User: The target is the tellurite resistance protein TerB from Sphingomonas.

Target sequence: MMIDQIARVLANLSLALDYSGEIIDSDEIVRIQEIMGADMQALDPESRKMLSDAFRRIAPEYDGIFREAVENMPEDFGLEDEDLD

Starting minibinder: PSAAELAAMDDSAASKTFDFVDRLEKEDDDEIIEEVEEYVEELVEVSKIMGSKKARVRRRLILRKVEAVAYKENLKKLLKFVKEQFERLSRPA

Predicted starting complex, target first:
Amino acid sequence: MMIDQIARVLANLSLALDYSGEIIDSDEIVRIQEIMGADMQALDPESRKMLSDAFRRIAPEYDGIFREAVENMPEDFGLEDEDLD
Amino acid sequence: PSAAELAAMDDSAASKTFDFVDRLEKEDDDEIIEEVEEYVEELVEVSKIMGSKKARVRRRLILRKVEAVAYKENLKKLLKFVKEQFERLSRPA
């Protein structure tokens, strides 16, 4: 599914950013991911749910702490909040 | 506290967290772990009071950064602490 491929790209980039602290300061890493989250939140509600479901569907492809991180990405990026802000 | 006071507390706690996390990652100074935990707890408390989506997203992303450092530096106590904070943010009680 196309949405799963997109979610995988986003998950891999998000995780790579979390572990880039030797090169990028932590406040900048968080700011970049806030911007990513805002763009994902700008999707229409149906698309946000498709993306949220895709993150959960691909999470088993990751191991241990990374699986948990991907499972949490819908919440991390604000895709599961009750309504559009 | 007023909305302005909460925002100021939030910014201060986040700034402290970023400073100590960067030091923990770059300087291998494990004596500051308790300070990281202190400021993360403050972040979580303020985030629950503020209640905005933006504040919740920011807190989760900060926790992910702390978790990455704890994992990379093999700091098992801090890693357990961070996982506990994730649960508190997702399920307040």
């Amino acid at each position: 599914m196309m949405i799963d491929q997109i979610a995988r790209v986003l998950a891999n980039l998000s995780l790579a950013l979390d572990y880039s602290g030797e090169i990028i300061d932590s406040d900048e890493i968080v700011r970049i991911q806030e911007i990513m989250g805002a763009d994902m939140q700008a999707l229409d509600p149906e698309s946000r749910k498709m993306l949220s479901d895709a993150f959960r569907r691909i999470a088993p492809e990751y191991d241990g702490i990374f699986r948990e991180a991907v499972e949490n990405m819908p919440e991390d990026f604000g895709l599961e909040d009750e309504d559009l802000d | 506290p007023s909305a302005a006071e909460l925002a100021a507390m939030d910014d201060s706690a986040a700034s402290k967290t970023f400073d100590f996390v960067d030091r923990l990652e770059k300087e291998d100074d494990d004596e500051i772990i308790e300070e990281v935990e202190e400021y993360v707890e403050e972040l979580v408390e303020v985030s629950k009071i503020m209640g905005s989506k933006k504040a919740r997203v920011r807190r989760r992303l900060i926790l992910r950064k702390v978790e990455a450092v704890a994992y990379k530096e093999n700091l098992k106590k801090l890693l357990k602490f961070v996982k506990e904070q994730f649960e508190r943010l997702s399920r307040p009680a």

Advisor: All structures and binding effects here are model predictions, not experimental findings.

User: Binder F18 touches target S26, D27 and V30, and binder K26 forms a salt bridge with target D25. Is binding preserved with F18R and K26R?

Advisor: No, predicted binding is greatly reduced. Binder R18 pairs with target D27 but leaves S26 and V30, while binder R26 has no steady partner. Binder D22 also loses its hydrogen bonds to target S26. The whole patch seems to loosen, though neither replacement can be blamed alone.

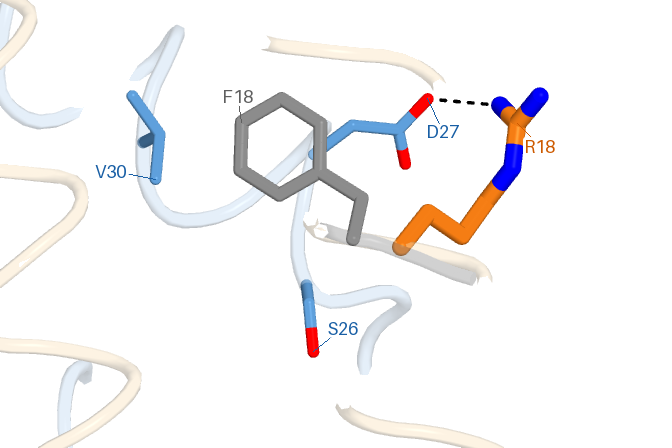
F18R, with the old side chain gray, the new one orange, and target S26, D27 and V30 blue. Here and below, any dashes link polar atoms that lie close in one sampled model; the text goes by what most predictions agree on, which may be fewer bonds.

User: Binder R60 forms salt bridges with target E75 and D76, and binder F86 grazes that D76. Is R60K with F86V an upgrade?

Advisor: No, a large predicted downgrade, with no reliable bound arrangement. Lysine may not span both acids as arginine does, or the smaller valine may weaken the binder's fold.

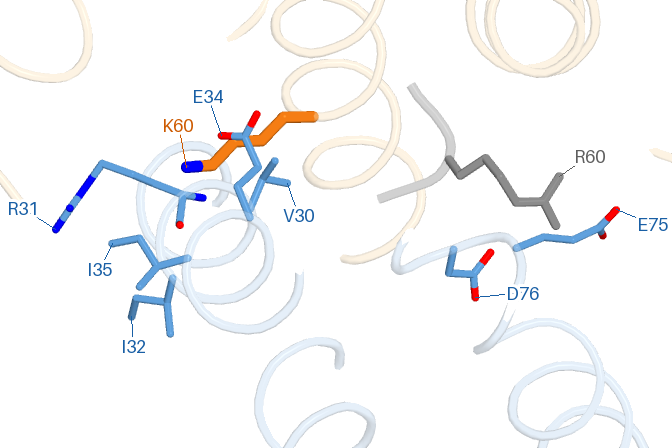
R60K laid onto the earlier design's pose, with target residues including E34, E75 and D76.

User: Binder E73 has no steady target contact. What's the binding outcome of E73K?

Advisor: A predicted improvement, making this mutant the running best. Binder K73 has no steady partner either. Elsewhere, binder K26 gains contact with target E22, and target D18 loses binder R64 but packs against binder K65. Swapping an acid for a base may suit this acidic target at a distance.

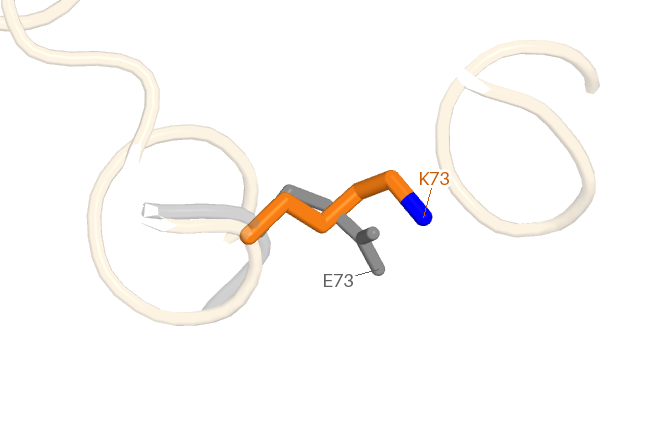
E73K, with no target residue close enough to draw.

User: Binder I49 has no steady target contact, while binder K65 hydrogen-bonds to target D18's backbone and touches D18, S26 and I29. Is I49R with K65R bad news?

Advisor: No, neither good nor bad in the predictions. Binder R49 finds no partner. Binder R65 adds hydrogen bonds to target S26 and the G21 backbone, perhaps offset by binder F18 losing its backbone bond to target S26.

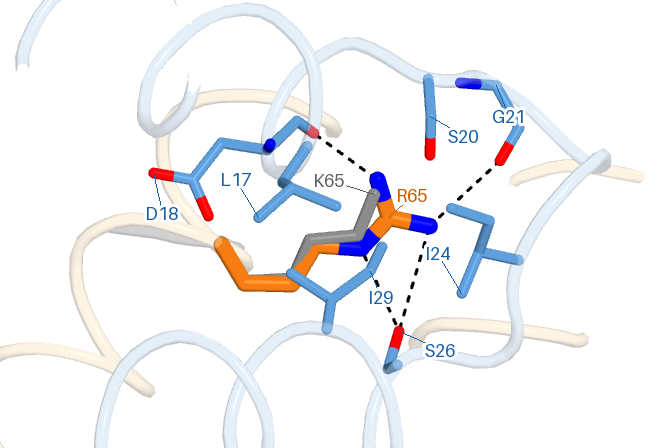
K65R near target D18, G21, S26 and I29.

User: Is binding preserved with K65R alone, replacing that same lysine beside target D18, S26 and I29?

Advisor: Yes, predicted binding is essentially preserved. The same hydrogen bonds are gained and lost, suggesting an even trade and little effect from I49R.

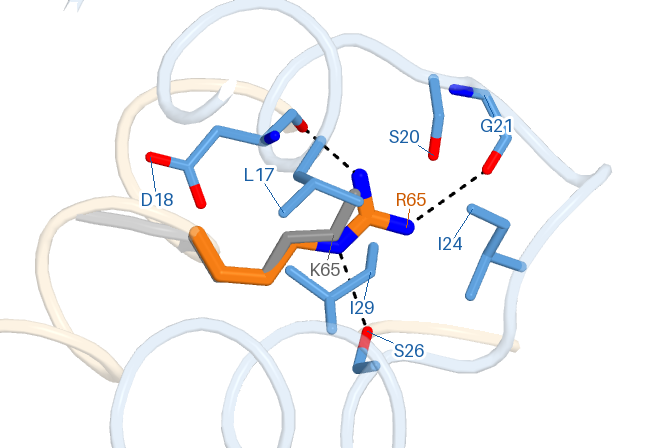
K65R with target D18, G21, S26 and I29.

User: Binder A68 rests against target D18 and Y19. Is A68T an upgrade?

Advisor: No, more of a predicted sidegrade. Threonine keeps both contacts, so there appears to be room for a slightly larger side chain.

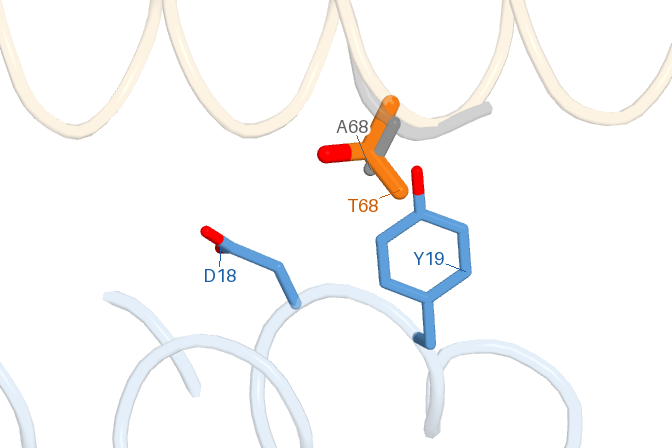
A68T beside target D18 and Y19.

User: Binder K26 touches target E22, and binder K65 meets target D18, S26 and I29. What's the outcome of K26H with K65R?

Advisor: No meaningful shift in computed binding. Histidine keeps the contact with target E22, and arginine repeats its apparently even exchange of hydrogen bonds.

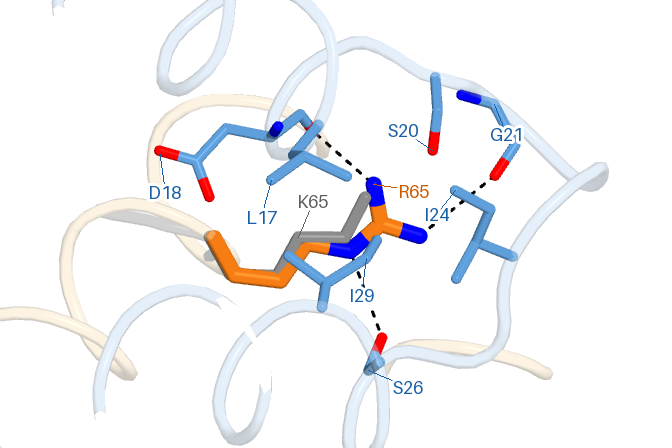
K65R among target D18, G21, S26 and I29.

User: Binder A68 sits against target D18 and Y19, and binder K72 also touches that tyrosine. Is A68W with K72I bad news?

Advisor: Yes, very bad news for predicted binding, and the binder cannot be placed with confidence. Tryptophan may be too bulky where alanine and threonine fit, though losing the lysine could also matter.

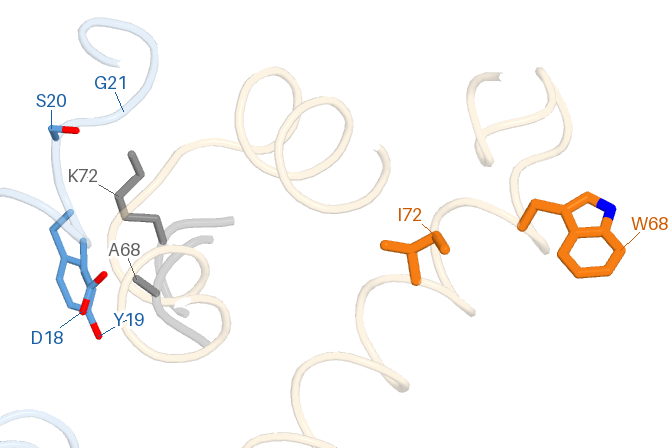
A68W and K72I laid onto the earlier design's pose, with target D18, Y19, S20 and G21.

User: Binder F18 lies against target S26, D27 and V30, with a backbone hydrogen bond to S26. Is binding preserved with F18H?

Advisor: Yes, essentially preserved in the model. Histidine keeps those contacts and adds hydrogen bonds to target S26 and the D27 backbone. Its flat ring probably stands in for phenylalanine's.

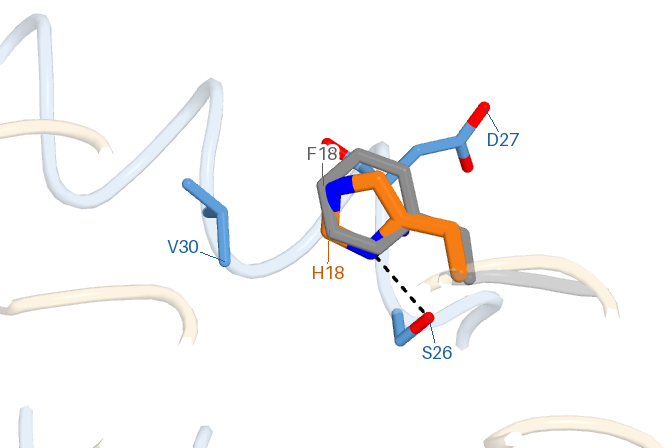
F18H beside target S26, D27 and V30.

User: Binder I62 packs against target V30. Is I62F an upgrade?

Advisor: No, a steep predicted downgrade. Phenylalanine only brushes target V30, binder F18 loses its backbone bond to target S26, and binder Y71 leaves target F66. The rigid ring likely fits poorly and shifts the interface.

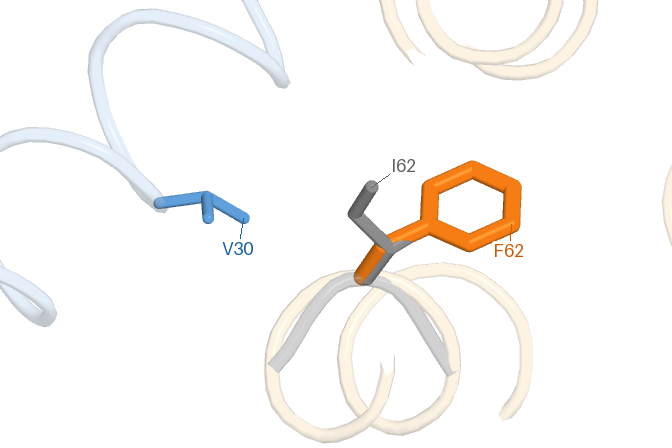
I62F next to target V30.

User: Binder V57 skims target Q41, D76, F77 and G78. What's the binding outcome of V57S?

Advisor: No meaningful shift is predicted. Serine hydrogen-bonds to target D76's backbone, while binder K53 loses a bond to target G78's backbone, perhaps cancelling the gain.

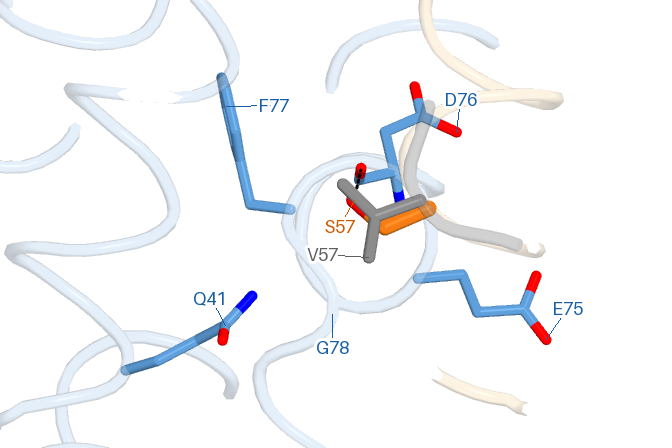
V57S with target Q41, E75, D76, F77 and G78.

User: Binder S47 in helix 2 and R59 in helix 3 have no steady target contacts. Is S47A with R59A bad news?

Advisor: No, it's good news for predicted binding, and both join E73K in the running best. Neither alanine engages the target, although binder R64 gains contact with target A69. Alanine may steady the helices, but the contacts explain little and neither replacement earns separate credit.

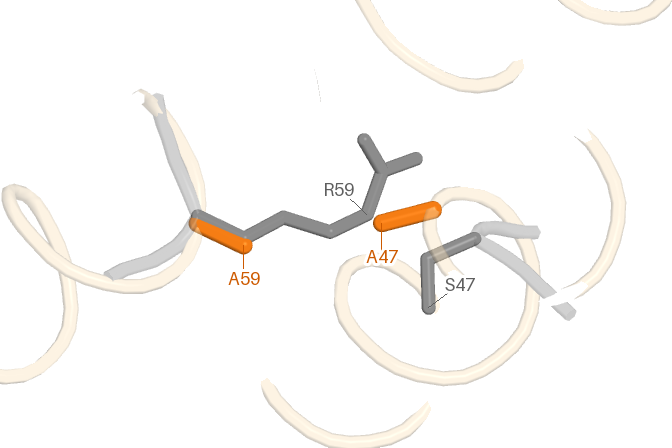
S47A and R59A, with no target residue close enough to draw.

User: Binder R60 pairs with target E75 and D76. Is binding preserved with R60W?

Advisor: No, predicted binding is sharply reduced, and no dependable complex emerges. Tryptophan is bulky and cannot form salt bridges, which suggests these acids need the arginine.

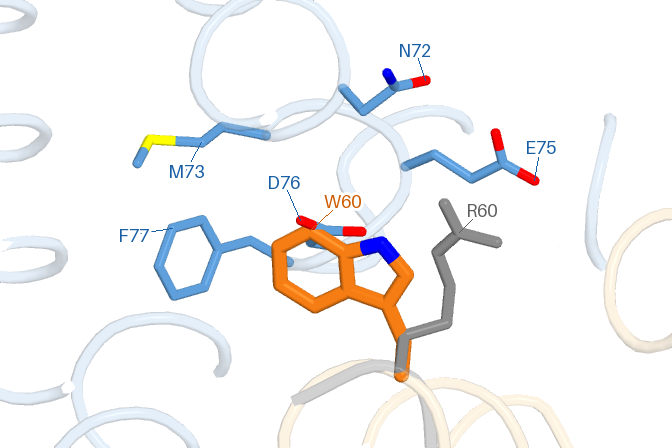
R60W laid onto the earlier design's pose, with target N72, M73, E75, D76 and F77.

User: Binder F18 contacts target S26, D27 and V30. Is F18R alone an upgrade?

Advisor: No, a predicted downgrade. Arginine keeps those contacts and adds a salt bridge to target D27. Farther off, binder R64 trades target A69 for S14 and D18, and binder L61 loses target F77. A compact ring may seat the binder better than a long, flexible charged side chain.

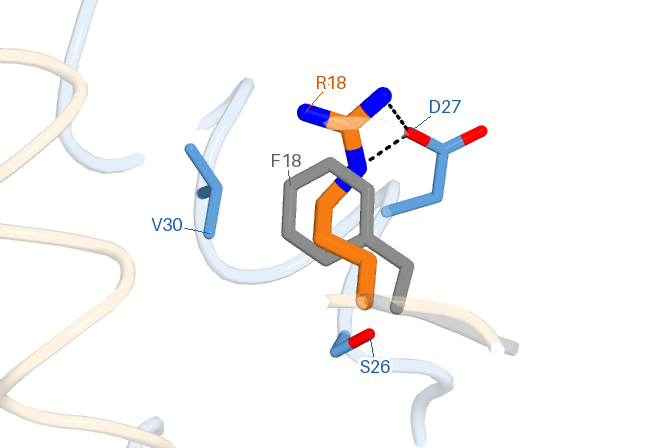
F18R beside target S26, D27 and V30.

User: Binder K53 leans on target Q41 and L84. What's the binding outcome of K53V?

Advisor: No meaningful change is expected. Valine touches target D81 and L84, so a positive charge seems unnecessary here.

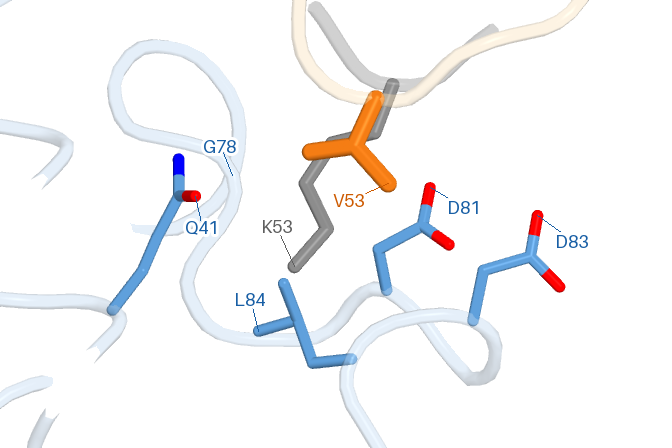
K53V near target Q41, D81 and L84.

User: Binder K26 rests on target E22. Is K26S bad news?

Advisor: No, neither good nor bad for modelled binding. Serine hardly reaches target E22, but binder E25 picks up that contact and may compensate.

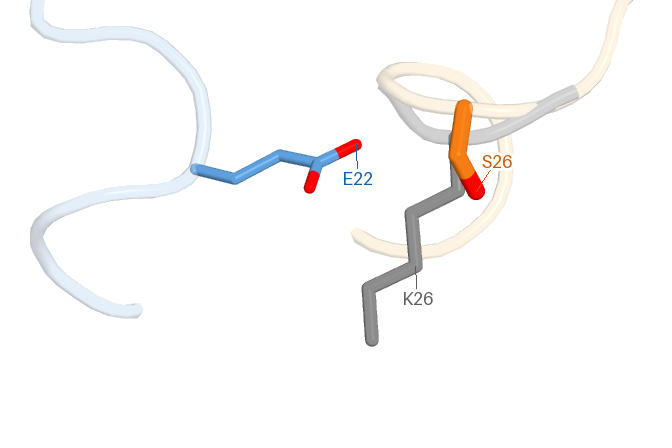
K26S beside target E22.

User: Binder V21 grazes target S26, and binder K26 touches target E22. Is binding preserved with V21I and K26L?

Advisor: Yes, it is predicted to be essentially preserved. Isoleucine still only grazes target S26, and leucine keeps the E22 contact, which apparently needs no charge.

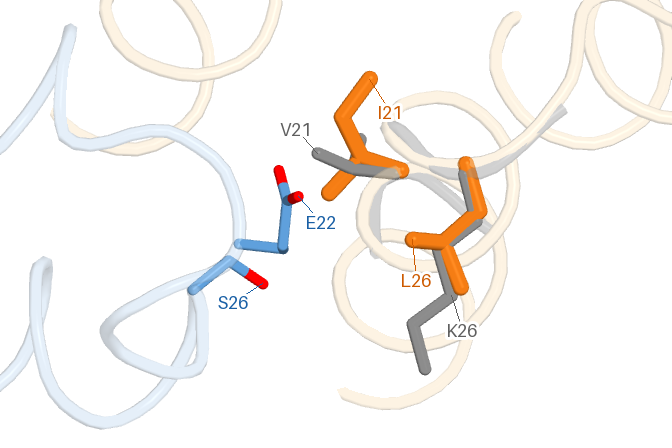
K26L and V21I with target E22 and S26.

User: Which design is best overall?

Advisor: The one carrying S47A, R59A and E73K, which is predicted to bind far better than the start and has a confidently modelled interface.

Its sequence: PSAAELAAMDDSAASKTFDFVDRLEKEDDDEIIEEVEEYVEELVEVAKIMGSKKARVRARLILRKVEAVAYKKNLKKLLKFVKEQFERLSRPA

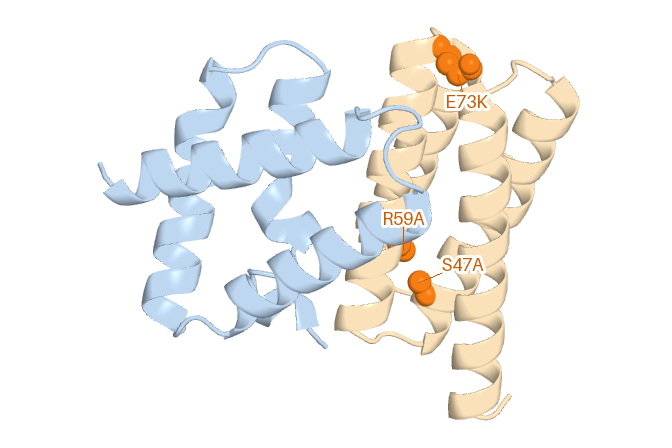
The whole final complex, with the target pale blue, the binder pale orange and side chains that differ from the start as orange spheres.

User: What does this target want from a binder?

Advisor: The predictions favor a helix 3 that meets the target's acids with long, basic side chains. Binder R60 pairs with target E75 and D76, and binder R64 with target D76. Either lysine or arginine serves at binder position 65, beside target D18.

Nonpolar packing surrounds these charges: binder L61 against target F77, binder I62 against target V30, and binder Y71 against target Y19, I65 and F66. Binder position 68 suits a small residue, alanine or threonine. On helix 1, position 18 favors a ring, phenylalanine or histidine, over target S26, D27 and V30.

Away from direct contact, the predictions favor binder K73 and the pair A47 and A59. Binder positions 53 and 57 each tolerate a replacement, and 26 accepts histidine, serine or leucine.

They argue against F18R, R60W and I62F, and against the pairs F18R with K26R, R60K with F86V, and A68W with K72I. An extra hydrogen bond or salt bridge does not by itself raise predicted binding, so keeping the existing fit comes first.